The target was a DUF1876 domain-containing protein from Streptomyces.

Target sequence: MGMQMKTTDDPLLVEIHDESGLIGSLFYVSRDEDDPDDTDEGWTAELRGFAYGVSRSTDYHPTATEAFAAARSLYDELLAVRRTAERFHRDQPIRTISTPMGGQPR

Starting minibinder sequence: SSKKILKILLKARRETPFSSAREFYEYVKKVYEEEMGEPLPIEIDFDNLSEEEKEEAMMGLIAYVREEARAQ

Computed backbone of the complex, before any changes:
């Protein structure tokens, strides 16, 4: 669990690192001024490299620190999903699953 | 606007309705074209990417739209 924030030259963009290097980004998103119903504004995070079907970004937060805490929770969730898959993997065949035929007639 | 696109894509990343990086890419193309009236100027050949490269490409799509939104 070695997630760390690393500032950049852009005050609205922070890198997220662990022991493997760059694993995500933390950045500010402003409200869309042309949409009066848009209440989405704040810091959000996006993480790389995880199982499909598991969240890769957080909701919006007032501060970078809060968004980073949410990203850490997301990272822990991804690790938990991976451990569950690995536990069931021990007694089940694992195959490299190519895209099944039948989805792309062209 | 690019700001609207970014928020749509971030929501999709949170809700994870896709089972593959290709599905996400196709969604990004659709949303971008609908909002901008122009095709997304990024081509990705997913058949030649490793799983790690696919994840980097997905982050790159978000980064592209993020930077476009900041330029506006």
């Amino acid at each position: 669990m070695g997630m760390q924030m690393k500032t950049t030259d852009d005050p609205l963009l922070v890198e997220i690192h662990d022991e493997s290097g760059l694993i995500g980004s933390l950045f500010y998103v402003s409200r869309d001024e042309d949409d009066p119903d848009d209440t989405d504004e704040g810091w959000t995070a996006e993480l790389r490299g995880f199982a499909y079907g598991v969240s890769r970004s957080t909701d919006y937060h007032p501060t970078a620190t809060e968004a980073f805490a949410a990203a850490r929770s997301l990272y822990d969730e991804l690790l938990a999903v991976r451990r569950t898959a690995e536990r069931f993997h021990r007694d089940q065949p694992i195959r490299t699953i190519s895209t099944p035929m039948g989805g792309q007639p062209r | 606007s690019s700001k609207k696109i970014l928020k749509i894509l971030l929501k999709a990343r949170r809700e994870t309705p896709f089972s593959s990086a290709r599905e996400f890419y196709e969604y990004v193309k659709k949303v971008y074209e609908e909002e901008m009236g122009e095709p997304l100027p990024i081509e990705i050949d997913f058949d030649n990417l490793s799983e790690e490269e696919k994840e980097e490409a997905m982050m790159g799509l978000i980064a592209y739209v993020r930077e476009e939104a900041r330029a506006q």

Every structure and outcome described here was a computational prediction, not a laboratory measurement.

## Mutant 1: S to I at position 19

Binder loop residue S19, which only grazed target Y52, was replaced by isoleucine. Benchmarked against the starting design, the mutant ranked about equally for predicted binding. I19 found no lasting partner, so the added hydrophobic surface probably went unused.

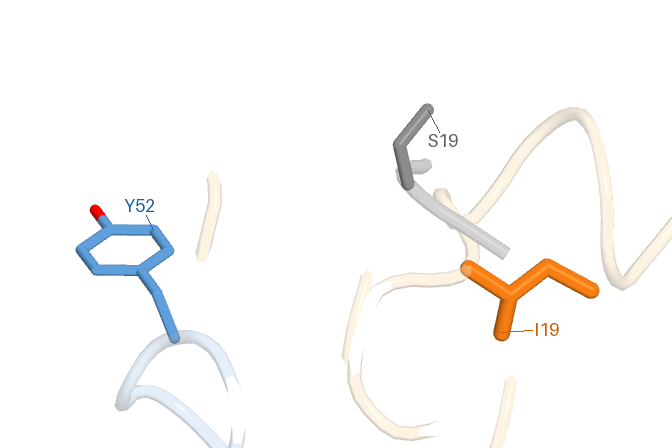
S to I at position 19 near target Y52, with the old side chain in gray, the new one in orange and target residues in blue. The close-ups each come from a single predicted structure, whose polar contacts are dashed; the description keeps to bonds found in a majority of the models.

## Mutant 2: F to Y at position 18

The neighboring F18, also in marginal contact with target Y52, became tyrosine. The mutant showed essentially unchanged predicted binding. Y18 merely brushed target F50, Y52 and R56, and its hydroxyl formed no hydrogen bond across the interface.

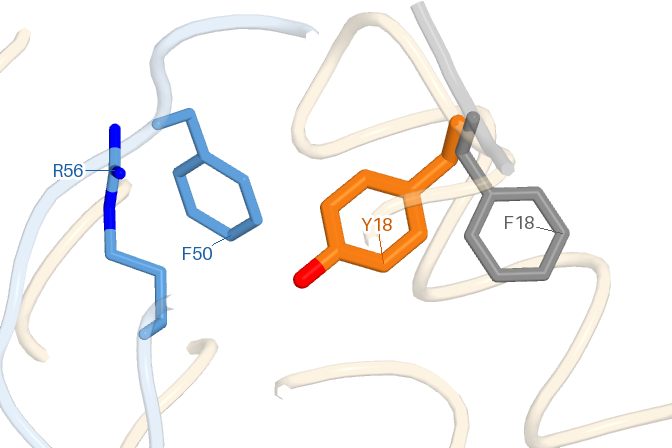
F to Y at position 18, with target F50 and R56.

## Mutant 3: E to D at position 52

E52, in the binder's third helix, had no persistent target contact and was shortened to aspartate. In the prediction, this made for a largely unchanged binder. D52 kept the negative charge and only skimmed target R48, consistent with a conservative change at a peripheral site.

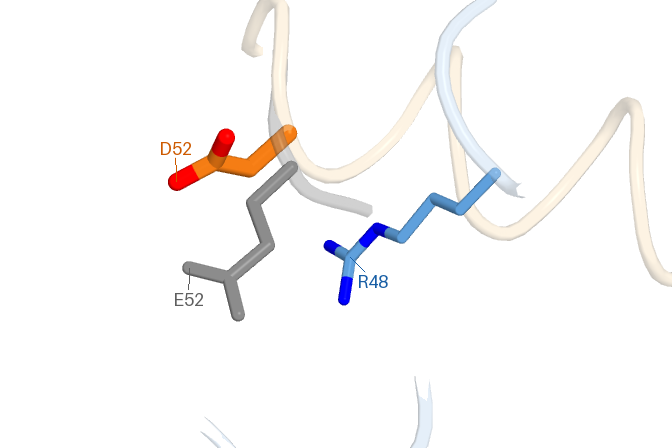
E to D at position 52, with target R48.

## Mutant 4: K to Y at position 7

Tyrosine replaced K7 in the first helix. The lysine had lain against target V29, D38 and D40, forming a salt bridge with D38 and hydrogen bonds to the backbones of S30 and D40. The mutant lost a great deal of predicted affinity. It could not be placed reliably on the target, plausibly because a neutral ring cannot replace a flexible cation among acidic groups and backbone carbonyls.

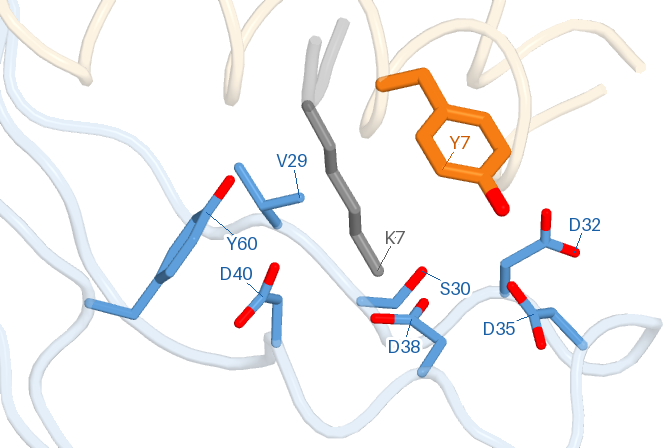
K to Y at position 7, overlaid on the earlier pose, with target V29, S30, D38 and D40.

## Mutant 5: T to G at position 16

Binder loop residue T16, which contacted target G53, V54 and S55 and hydrogen-bonded to the G53 backbone, became glycine. Compared with the running best, the mutant ranked far lower for predicted binding. No dependable binding mode emerged. Removing the side chain may have both reduced packing and loosened the loop.

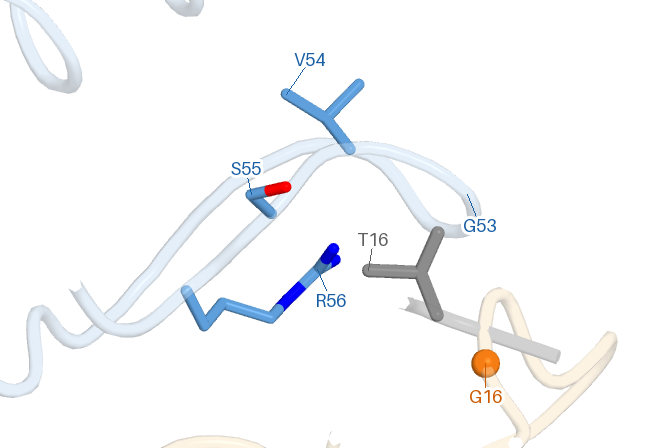
T to G at position 16, overlaid on the earlier pose, with target G53 to R56.

## Mutant 6: L to V at position 10

The starting design was still the running best when valine replaced L10, a first-helix residue that rested on target F27 and hydrogen-bonded through its backbone to S57. The mutant showed better predicted binding and became the running best. The binder shifted, V10 met target F27, T44 and Y60, and binder R14 and E55 gained salt bridges to target D59 and R48, respectively. The shorter side chain may have let the helix settle more favorably against this partly aromatic surface.

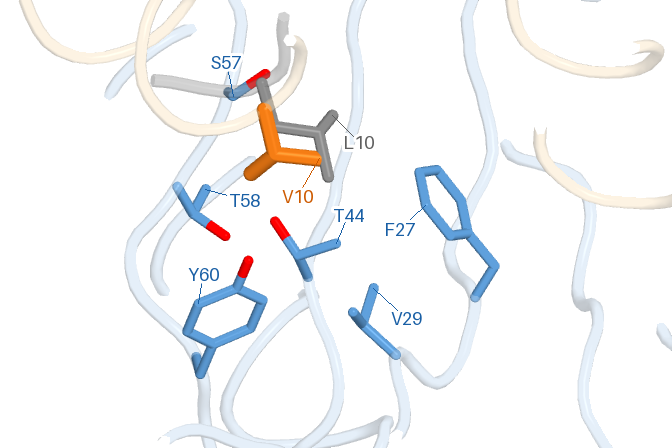
L to V at position 10, with target F27, T44, S57 and Y60.

## Mutant 7: K to W at position 7 and I to V at position 62

Tryptophan replaced K7, still bonded to target S30, D38 and D40, while valine replaced I62, which lay against target E46 from the third helix. Together, the substitutions made for a far worse predicted binder, whose placement was uncertain. Their effects could not be separated, although the result resembled that of the earlier aromatic substitution at position 7.

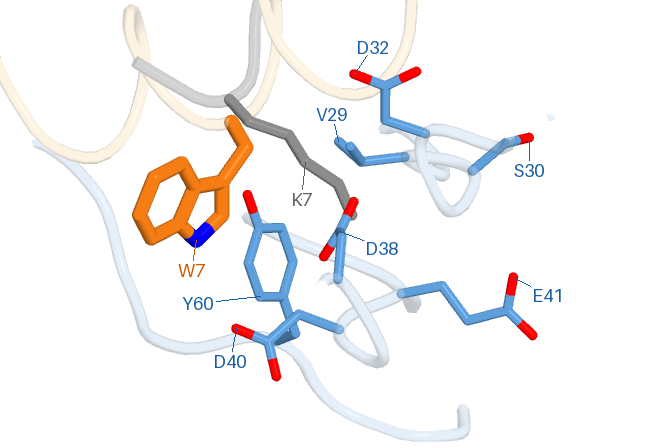
K to W at position 7, overlaid on the earlier pose, with target V29, S30, D38 and D40.

## Mutant 8: V to L at position 10 and E to Y at position 56

V10, in contact with target F27, T44 and Y60, reverted to leucine, and third-helix E56, which scarcely reached target R48, became tyrosine. The mutant gained predicted affinity and was carried forward. In a shifted pose, L10 retained F27, while Y56 lay against target R48 and hydrogen-bonded to both it and the L22 backbone. Binder T16 also gained hydrogen bonds to target G53 and V54.

This design differed from the start only at position 56, so the successive gains implied that tyrosine was preferable to glutamate there. Its ring probably supported the arginine while its hydroxyl reached the backbone.

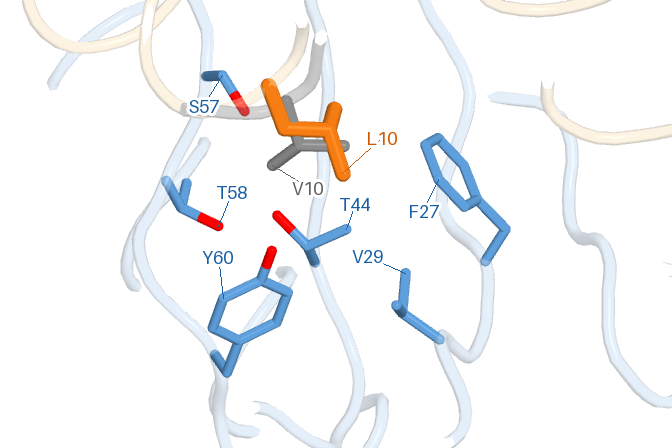
V to L at position 10, with target F27, T44 and Y60.

## Mutant 9: Y to H at position 56

Histidine replaced Y56, which had linked target R48 and the L22 backbone. Benchmarked against the running best, the mutant ranked far lower for predicted binding. H56 kept the packing and hydrogen bond with R48 but lost the bond to L22. Engaging the arginine alone thus appeared insufficient, and the longer reach of tyrosine probably mattered.

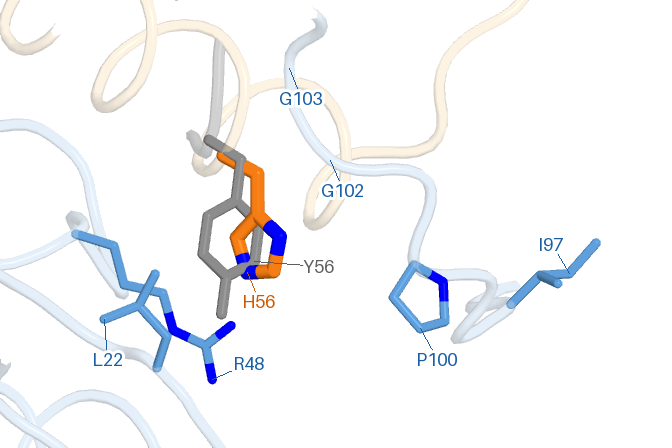
Y to H at position 56, with target L22 and R48.

## Mutant 10: R to N at position 14

R14, in the first helix, contacted target S57 and T58 and hydrogen-bonded through its backbone to S55. Its asparagine mutant showed poorer predicted binding. N14 formed hydrogen bonds with target S57, but binder R13 lost its bonds to the target backbone at L47 and R56. The short amide may have satisfied itself at the expense of its neighbor.

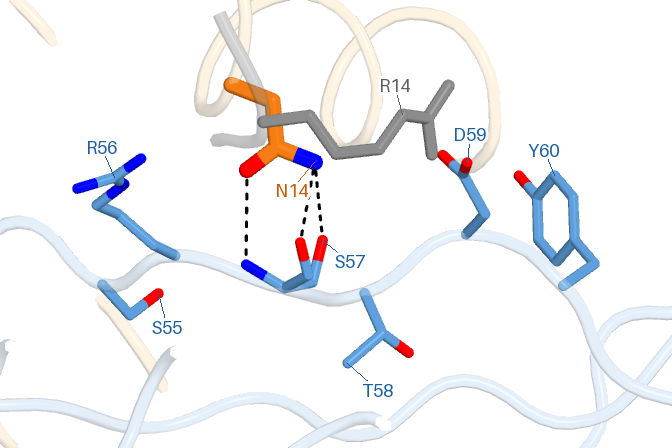
R to N at position 14, with target S55 to Y60.

## Mutant 11: Y to Q at position 56 and M to I at position 59

Glutamine replaced Y56, the partner of target L22 and R48, and isoleucine replaced M59, which sat a helical turn away against target I23, G24 and R48. The pair made for a far worse binder in the prediction. The pose moved, leaving Q56 in only faint contact with L22 and R48, and I59 against target L47 and R48. Loss of either the ring or the flexible methionine could have been responsible.

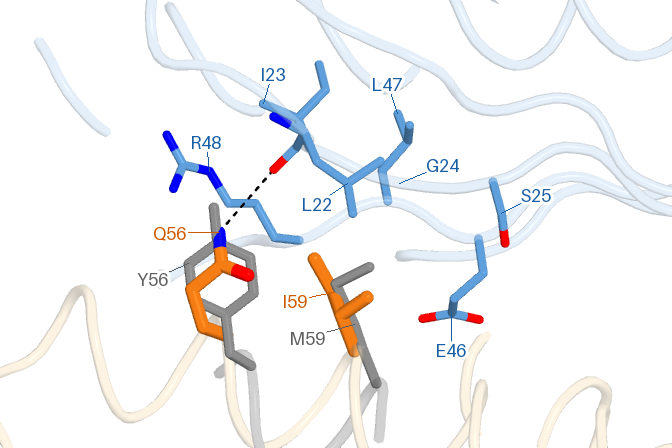
Y to Q at position 56 and M to I at position 59, with target L22, I23, G24, L47 and R48.

## Mutant 12: M to E at position 59

M59 alone, lying against target I23, G24 and R48, was changed to glutamate. The mutant suffered a large loss of predicted affinity. E59 formed a salt bridge with R48 but left I23 and G24, and the binder shifted, costing R13 its hydrogen bonds to the target backbone. A charge pair apparently did not compensate for nonpolar packing here.

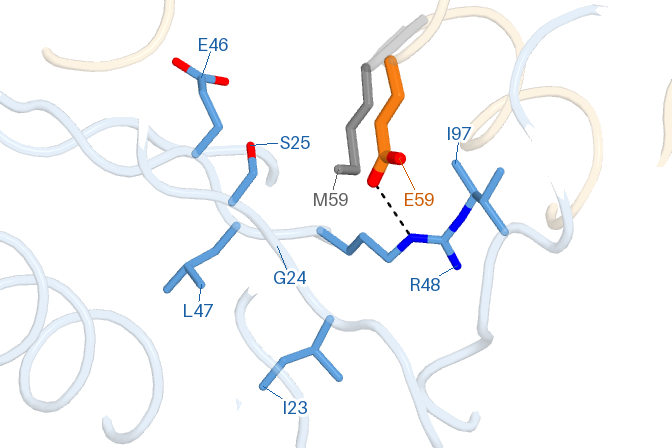
M to E at position 59, with target I23, G24 and R48.

## Mutant 13: G to T at position 60

Threonine replaced G60, a third-helix residue without a regular target partner. Relative to the running best, the mutant ranked lower for predicted binding. T60 likewise made no sustained contact, yet the binder moved and hydrogen bonds rearranged along the first helix. Direct contacts did not explain the result, though a branched side chain may have disturbed the binder's own packing.

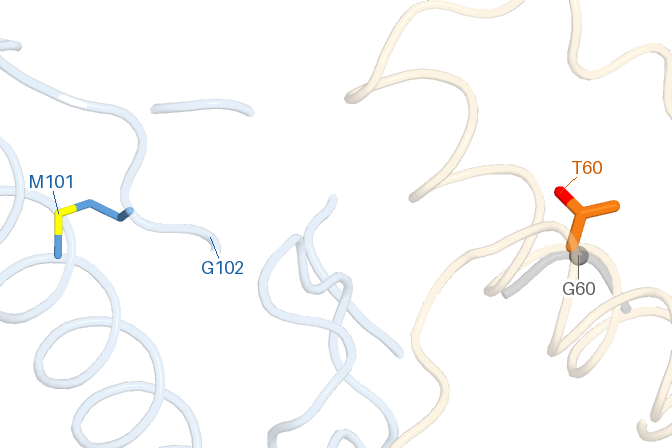
G to T at position 60, with target M101 and G102.

## Mutant 14: T to I at position 16

Isoleucine replaced T16, which now hydrogen-bonded to the target backbone at G53 and V54 and also touched S55. The mutant showed poorer predicted binding. I16, branched like threonine but lacking its hydroxyl, held no stable contact. Together with the glycine result, this suggested that a small polar side chain suited the loop.

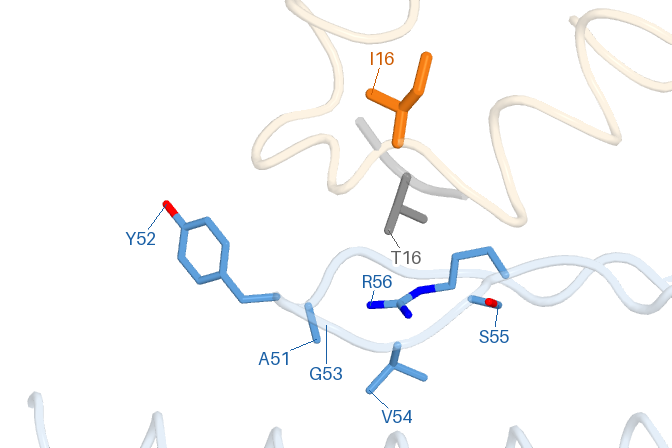
T to I at position 16, with target G53, V54 and S55.

## Mutant 15: I to M at position 62

I62, which rested against target E46, became methionine. Against the target, this made for a far better predicted binder, and it became the running best. M62 still contacted only E46, so its own partners did not account for the gain.

Elsewhere, binder K3 and L10 gained hydrogen bonds to target S30 and S57, respectively, and binder R13 met target F50. Binder T16 lost its bonds to target G53 and V54, which were evidently dispensable in this setting. Methionine, flexible and better suited to helices than isoleucine, may have allowed the wider interface to fit more closely.

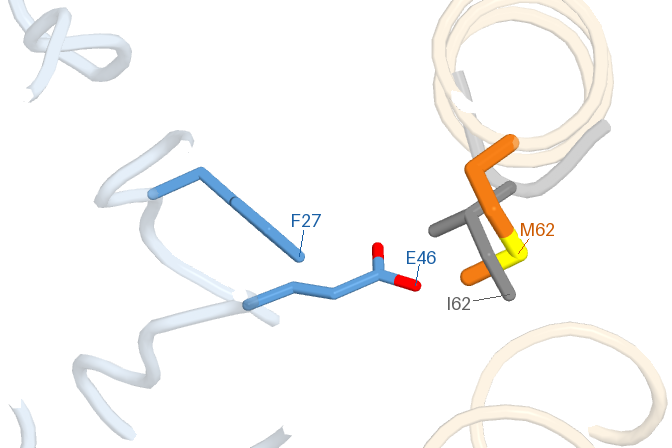
I to M at position 62, with target F27 and E46.

## Mutant 16: L to F at position 10

Phenylalanine replaced L10, which touched target F27 and bonded through its backbone to S57. The mutant lost predicted affinity by a wide margin. F10 kept these contacts and added target V29, T44 and E46, but binder K3, L6 and R13 lost contacts with target S30, V29 and G49, respectively. Since valine and leucine were both accommodated, the ring was probably too bulky for the helix to seat well.

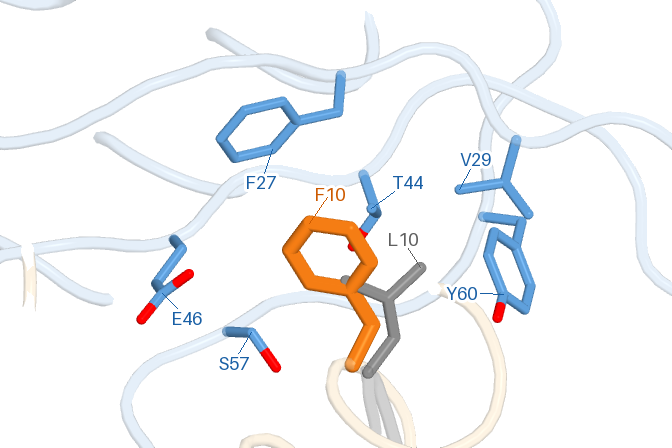
L to F at position 10, with target F27, V29, T44 and E46.

## Mutant 17: M to E at position 58

M58, in the third helix, lay against target F50 and was changed to glutamate. Benchmarked against the running best, the mutant ranked far lower for predicted binding. In an altered pose, E58 contacted target V54 and hydrogen-bonded to S55, while binder R13 lost its bonds to target L47 and G49. A carboxylate was presumably a poor partner for the F50 ring.

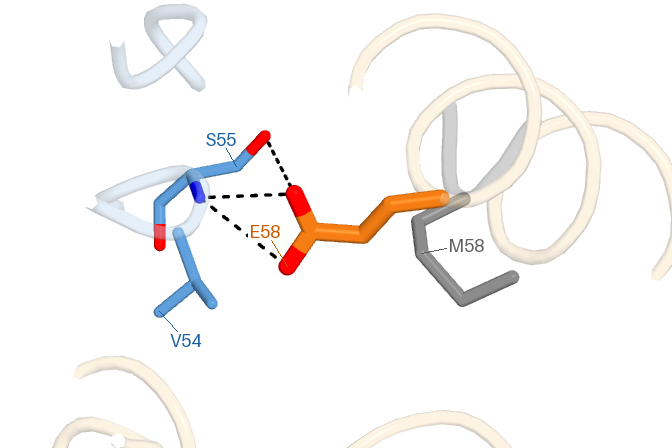
M to E at position 58, with the earlier binder overlaid on the new pose beside target V54 and S55.

## Mutant 18: R to Q at position 13

Glutamine replaced R13 in the first helix. The arginine had formed a salt bridge with target E46, contacted F50 and R56, and hydrogen-bonded to the backbones of L47, G49 and R56. The mutant showed poorer predicted binding. As the binder shifted, Q13 hydrogen-bonded to E46 and lay along target S55 to S57. It probably lacked the charge and length to engage the acid and the backbone together.

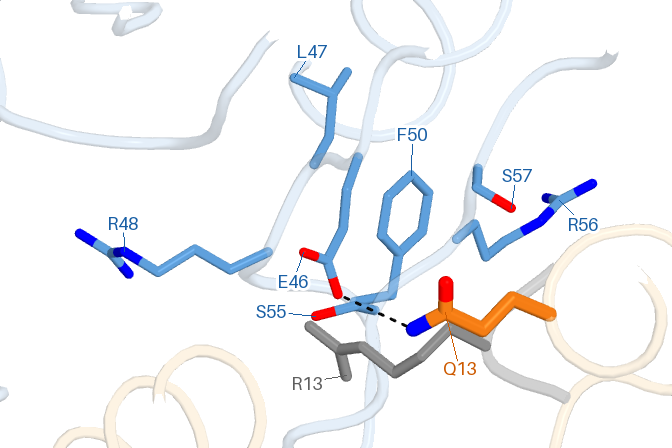
R to Q at position 13, with target E46, L47, F50 and R56.

## The overall best design

Mutant 15 was the overall best and ranked far above the start for predicted binding, with a confidently modelled interface. It carried E to Y at position 56 and I to M at position 62.

Final sequence: SSKKILKILLKARRETPFSSAREFYEYVKKVYEEEMGEPLPIEIDFDNLSEEEKEYAMMGLMAYVREEARAQ

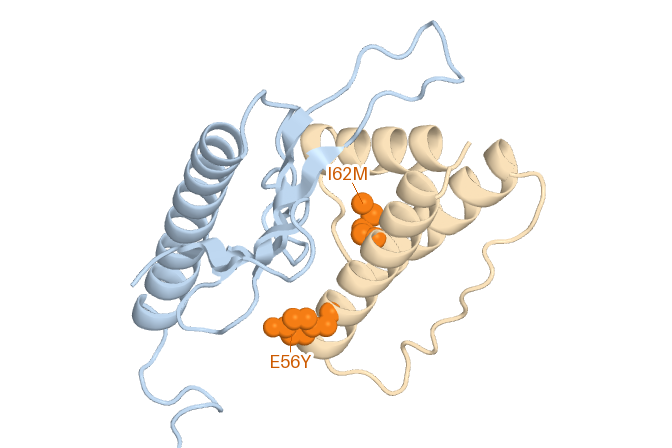
The final complex, with the target in pale blue, the binder in pale orange and the substituted side chains Y56 and M62 as orange spheres.

On the binder's first helix, the predictions favored long, positively charged side chains: K7 for target D38 and the nearby backbone, R13 for target E46, L47 and G49, and R14 along target S57 to D59. Position 10 called for a modest aliphatic residue, valine or leucine, against target F27. In the following loop, threonine was preferred at position 16, whereas the substitutions at 18 and 19 made little difference in the starting design.

On the third helix, the predictions favored a tyrosine at position 56 spanning target R48 and the L22 backbone, together with methionines at 58, 59 and 62 against target F50, the G24 region and E46, respectively. They disfavored aromatic rings at positions 7 and 10, histidine at 56, glutamate at 58 or 59, and threonine in place of G60. Added local contacts did not raise predicted affinity when they came at the cost of the backbone bonds made by binder R13, so each substitution was best judged by its effect on the whole interface.